Nanobody designs against a bacterial 4-hydroxybenzoyl-CoA thioesterase

The target, 4-hydroxybenzoyl-CoA thioesterase: MWEGTLPPCMIYDHLFRVRYAETDQMGVAHHAVYLVWFEMARVEWIRALGFPWGDIEASGYAQAVHQTHLNYRRPARFDQLLVMRVALVEMRGPRMRFGYRLHDAADFDQHSDDAETLSFGSIELVWVTRDGRPTRLPKDHPANTMFASMPAHPDWDA

The starting nanobody, numbered sequentially along the chain: QVQLVESGGGLVQAGGSLRLSCAASGRTFIPPTMAWFRQAPGKEREFVAAVAYGGRTYYADSVKGRFTISRDNAKNTVFLQMNSLKPEDTAVYYCAAGNVPPEELNVESVAYWGQGTQVTVSS

All structures and binding outcomes described here were predicted by computation, and none was measured in an assay.

The first mutant combined T28->M in CDR1, R56->F in CDR2 and Y112->N in CDR3, and it underperformed the starting design, our baseline, in silico. In the baseline, binder T28 grazed target C9, R56 lay against target G50, and Y112 hydrogen-bonded to target Q110 while touching H111. The mutant could not be placed reliably on the target, so the loss could not be traced to any one replacement.

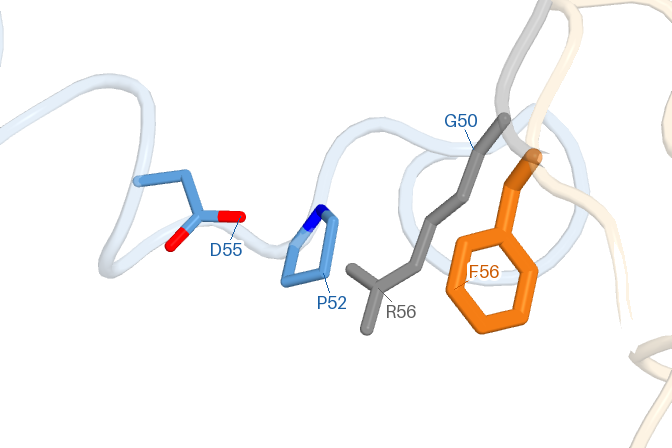
R56->F near target G50, P52 and D55, with the old side chain in gray, the new one in orange and target residues in blue. Only one of the repeated predictions is pictured each time, with dashes for its possible hydrogen bonds; the description keeps to bonds found in a majority of the models.

The single replacement P32->L in CDR1 was predicted to weaken binding greatly. The proline had rested against target Y12, on a strand, and A48, on a helix, and the leucine mutant had no dependable binding mode. Leucine is also hydrophobic, so the likely trouble was its greater reach or the loss of the ring that restrained the loop's backbone.

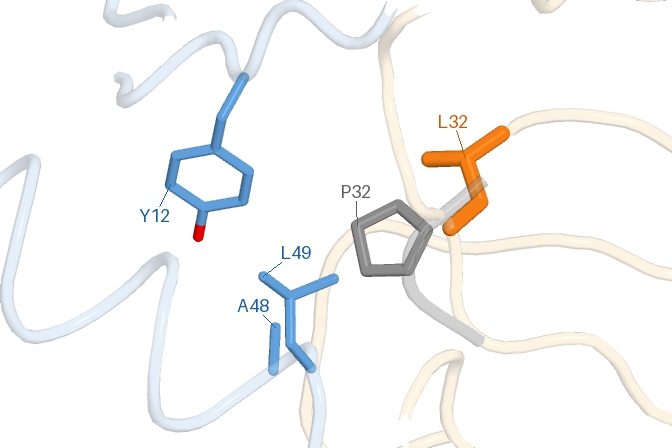
P32->L superimposed on the baseline's pose, with target Y12, A48 and L49.

R27->G in CDR1, R56->K in CDR2 and P101->R in CDR3 were together predicted to be harmful. Binder R27 had only skimmed target P7, P8 and C9, whereas R56 contacted target G50 and P101 sat against target R47 and A48. No trustworthy complex emerged. An arginine at 101 would bring positive charge close to target R47, a plausible but unproven cause.

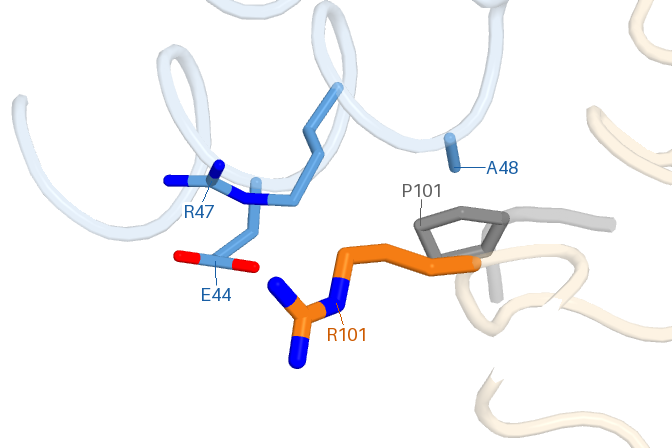
P101->R superimposed on the baseline's pose, with target E44, R47 and A48.

Pairing P101->R with A52->V and G54->S in CDR2 gave a mutant that underperformed in silico. Binder A52 had touched target L49, and G54 had made a backbone hydrogen bond to the same residue. The mutant's placement was uncertain. The shared arginine added to the suspicion about position 101, although the CDR2 replacements could also have contributed.

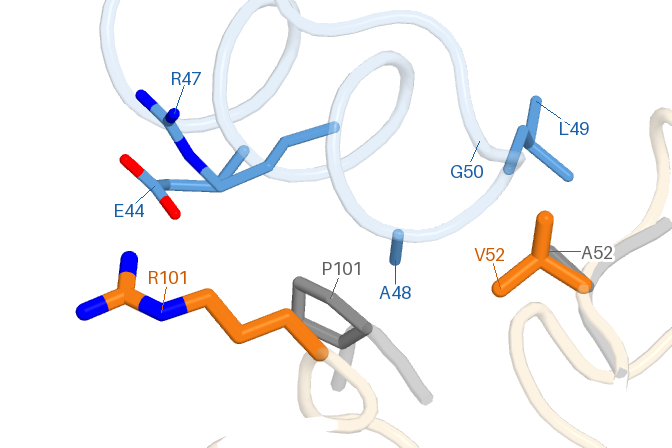
P101->R and A52->V superimposed on the baseline's pose, with target E44, R47, A48, L49 and G50.

I30->W in CDR1 with E104->K in CDR3 was predicted to weaken binding. Binder I30 had nestled among target P8, C9, M10 and P151, a largely nonpolar patch of loop residues, while E104 lay at the fringe of target R47. The mutant yielded no reliable complex. Tryptophan may have been too bulky for the patch, or the charge reversal may have been unwelcome near the arginine.

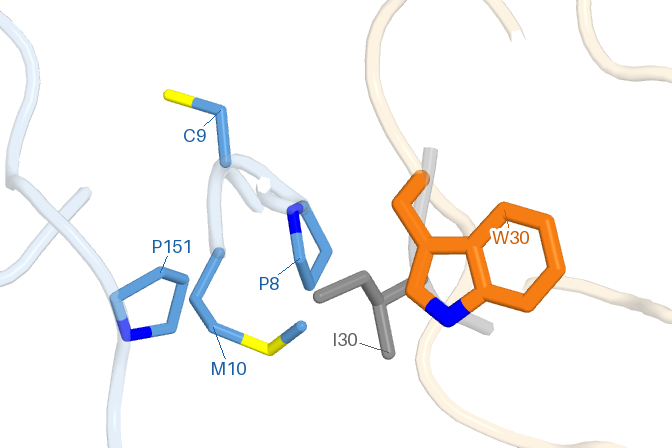
I30->W with target P8, C9, M10 and P151.

F29->S in CDR1, with Y53->W and G54->A in CDR2, was predicted to be harmless, ranking about level with the baseline, which was retained. Binder Y53 had contacted target M10, L49, M146 and M150 and hydrogen-bonded to S149; in a shifted pose, the tryptophan kept only L49. The new A54 preserved the backbone bond to target L49 and reached G50 and M146, and S29 met target C9 more fully than the phenylalanine had. Elsewhere, binder Q1 and P32 gained contacts while I30, A52 and R56 lost some, so the changes apparently balanced.

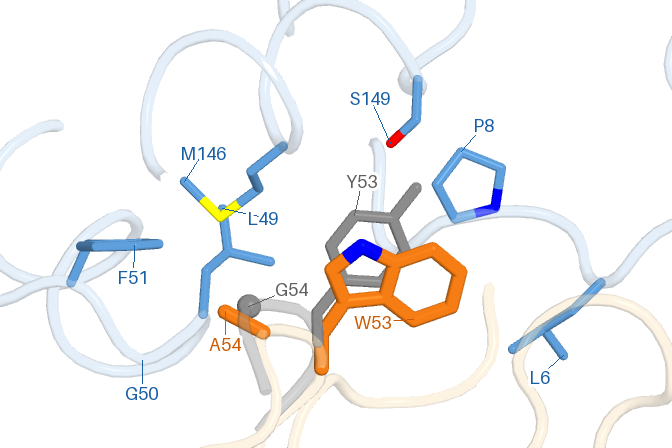
Y53->W and G54->A with target L6, P8, L49, G50, F51, M146 and S149.

The mutant carrying T33->V in CDR1 and V110->A and Y112->P in CDR3 outperformed the baseline in silico by a wide margin and took its place. The contacts did not explain this. Binder V33 lost the threonine's hydrogen bond to the backbone of target A48, P112 gave up the tyrosine's interactions with target Q110 and H111, and binder position 110 had no lasting contact before or after. Binder T28 did gain a contact with target P8. The replacements may have favored a better loop conformation, but none could be credited individually.

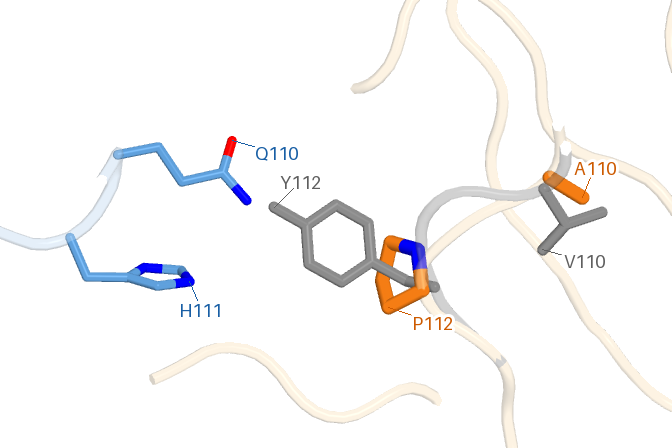
Y112->P and V110->A with target Q110 and H111.

On this new baseline, G54->S in CDR2 and N106->T in CDR3 were predicted to strengthen binding, and both were carried forward. Binder S54 kept the backbone bond to target L49, added hydrogen bonds to the backbone of L49 and G50, and settled against G50. A small hydroxyl is well suited to the backbone groups exposed where a helix ends, as the target's does here. Binder position 106 stayed off the interface, making serine the more obvious contributor, but it was not tested alone and had earlier appeared in an underperforming combination.

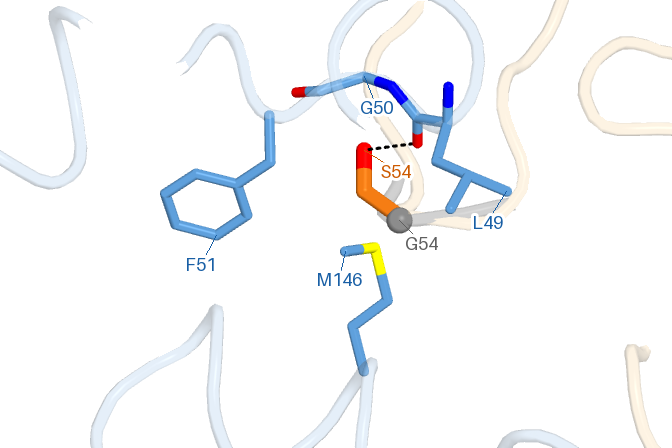
G54->S with target L49, G50, F51 and M146.

I30->M in CDR1 together with P101->D in CDR3 was predicted to be very harmful. Binder I30 had been lying against target P8, M10 and P151, with a backbone hydrogen bond to C9, and P101 against target R47 and A48. The mutant had no well-defined position on the target. Aspartate might have been expected to suit R47, yet mutants with either charge at 101 had now lost ground. That suggested the proline's shape mattered, though the flexible methionine at 30 could equally have been responsible here.

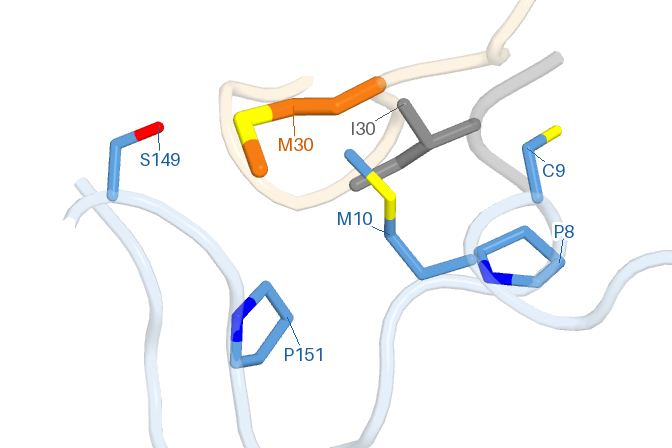
I30->M with target P8, C9, M10, S149 and P151.

Three CDR2 replacements, Y53->W, S54->A and R56->S, underperformed severely in silico. They removed the tyrosine that hydrogen-bonded to target S149, the serine hydroxyl beside target L49 and G50, and the long side chain lying against G50. No credible complex was obtained. Tryptophan and alanine had been tolerated together in an earlier setting, so the difference may have lain in losing R56 or in the other residues that set the two mutants apart.

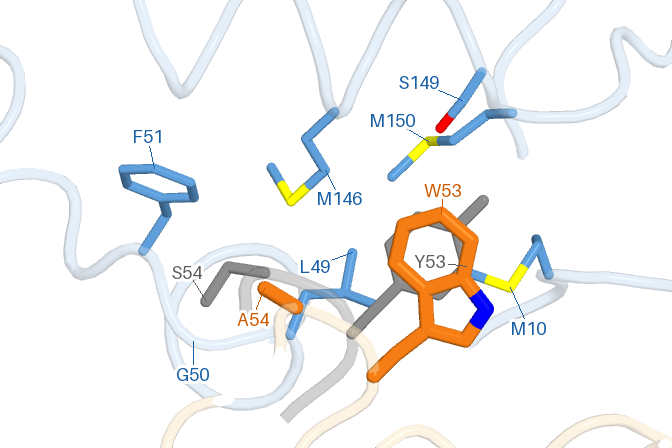
Y53->W and S54->A with target M10, L49, G50, F51, M146, S149 and M150.

P102->V, alone in CDR3, was predicted to be helpful and was adopted into the baseline. Neither proline nor valine made a persistent contact with the target, although binder F29, over in CDR1, now leaned on target C9. The benefit was therefore probably indirect. Removing the second of two consecutive prolines may have let the loop relax while P101 stayed in place.

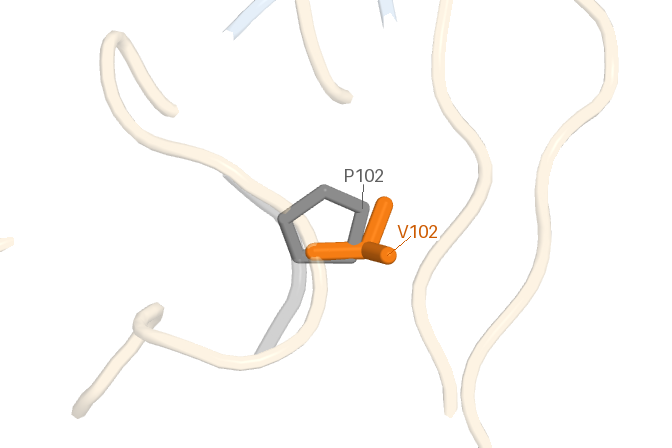
P102->V, with no target residue close enough to be drawn.

With F29->S in CDR1 and Y53->W and S54->G in CDR2, predicted binding weakened. This time the tryptophan kept the tyrosine's nonpolar partners and a hydrogen bond to target S149, and it reached P151, but it lacked the bond to the S149 backbone. Glycine retained only the backbone bond to target L49, giving up the serine's other hydrogen bonds and its contacts with G50 and F51. Binder S29 traded target C9 for I11, and binder T28 lost a backbone bond to C9. The new contacts apparently did not repay these losses.

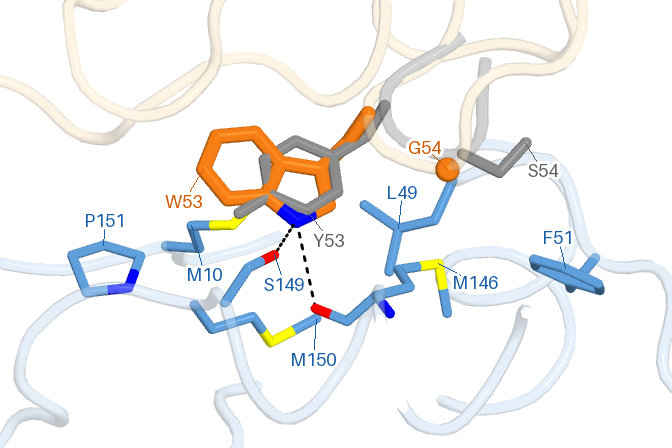
Y53->W and S54->G with target M10, L49, F51, M146, S149, M150 and P151.

Y53->W and S54->G were then combined with P112->Y in CDR3, and the mutant was predicted to weaken binding sharply. The baseline's CDR2 interactions around target L49, G50 and S149 could not be followed, because the model did not settle on a reliable complex. Binder P112 had made no stable contact, yet this mutant fared worse than the previous one with the same CDR2 pair. That hinted at a structural role for the proline, although the two mutants also differed at position 29.

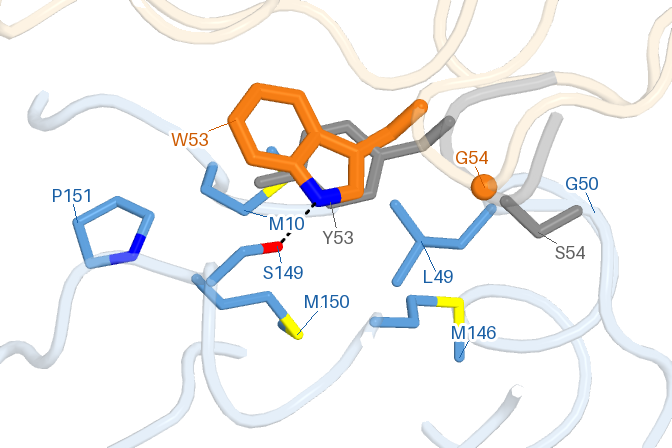
Y53->W and S54->G with target M10, L49, G50, M146, S149, M150 and P151.

A52->K, a lone CDR2 replacement, fell far below the baseline in silico. The alanine's methyl group had sat against target L49, and the lysine mutant could not be positioned with any certainty. A long, charged side chain probably had neither room nor a polar partner there. The earlier mutant with valine at 52 was consistent with a tight space, though it carried other replacements.

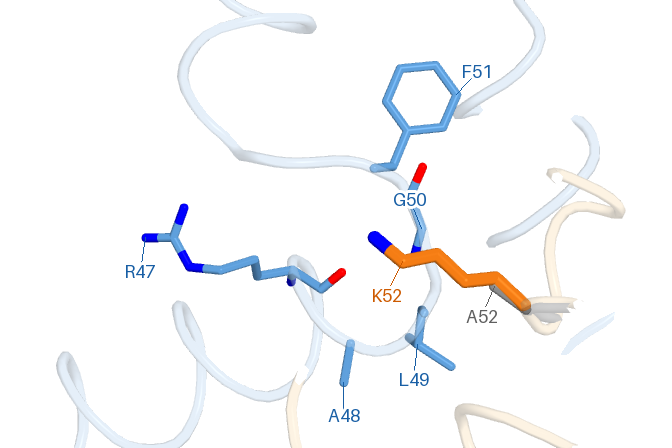
A52->K superimposed on the baseline's pose, with target R47, A48, L49, G50 and F51.

R27->P and F29->Y in CDR1, with S54->L in CDR2, were predicted to be strongly harmful. Binder P27 lost the arginine's faint contact with target L6, and Y29 merely brushed target C9. The leucine kept the backbone bond to target L49 and touched L49 and M146, but it lost the serine's additional hydrogen bonds and its contacts with G50 and F51. Its neighbor Y53 lost target M146 and a hydrogen bond to S149, and binder I30 lost target P151. Leucine may have crowded the tyrosine, although the CDR1 replacements could share the blame.

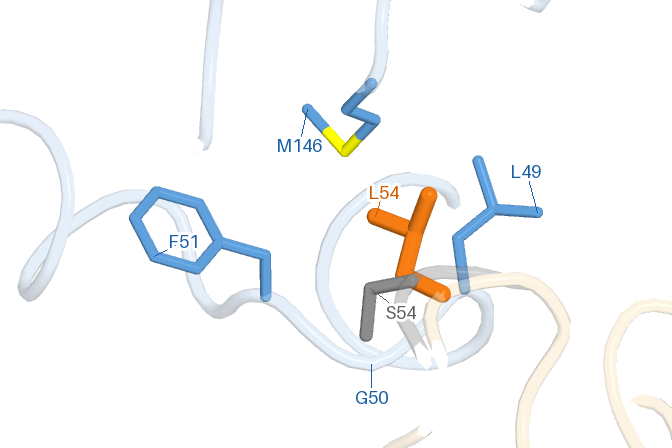
S54->L with target L49, G50, F51 and M146.

The best design overall carried T33->V, G54->S, P102->V, N106->T, V110->A and Y112->P. It far outperformed the starting nanobody in silico, and its interface was modelled with confidence.

Its sequence: QVQLVESGGGLVQAGGSLRLSCAASGRTFIPPVMAWFRQAPGKEREFVAAVAYSGRTYYADSVKGRFTISRDNAKNTVFLQMNSLKPEDTAVYYCAAGNVPVEELTVESAAPWGQGTQVTVSS

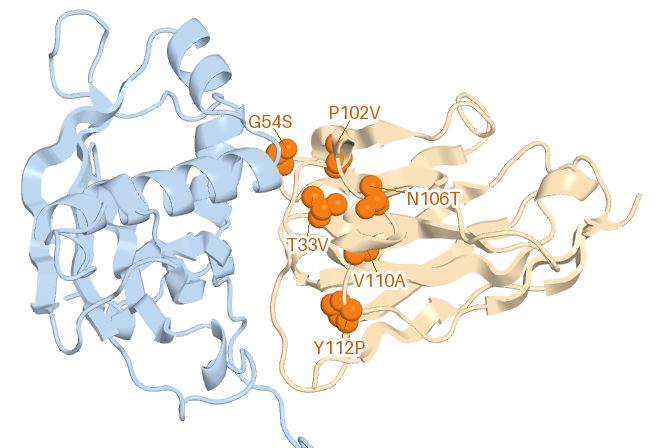
The whole final complex, with the target in pale blue, the binder in pale orange and the side chains that differ from the start as orange spheres.

For this target, the predictions favor a close fit around the helix ending at target A48 and L49. On the binder, that means proline at 32, alanine at 52 and proline at 101, with a small residue at 54, preferably serine, to hydrogen-bond to the backbone of target L49 and G50. Tyrosine at 53 suits the surrounding target methionines while also bonding to S149. In CDR1, binder I30 covers the nonpolar patch at target P8, M10 and P151, with F29 and the backbones of T28 and I30 engaging target C9. Binder R56 against target G50 and N99 against target Y12 complete the main interface.

The clearest things to avoid are leucine at binder position 32 and lysine at 52, each predicted to be very harmful on its own. Charge at 101, a larger or more flexible residue at 30, and leucine at 54 are suspect only from combinations, and no mutant with tryptophan at 53 improved on its baseline. The predictions also reward attention to CDR3 residues away from the target: valine at 102 helped by itself, and proline at 112 belonged to the largest gain.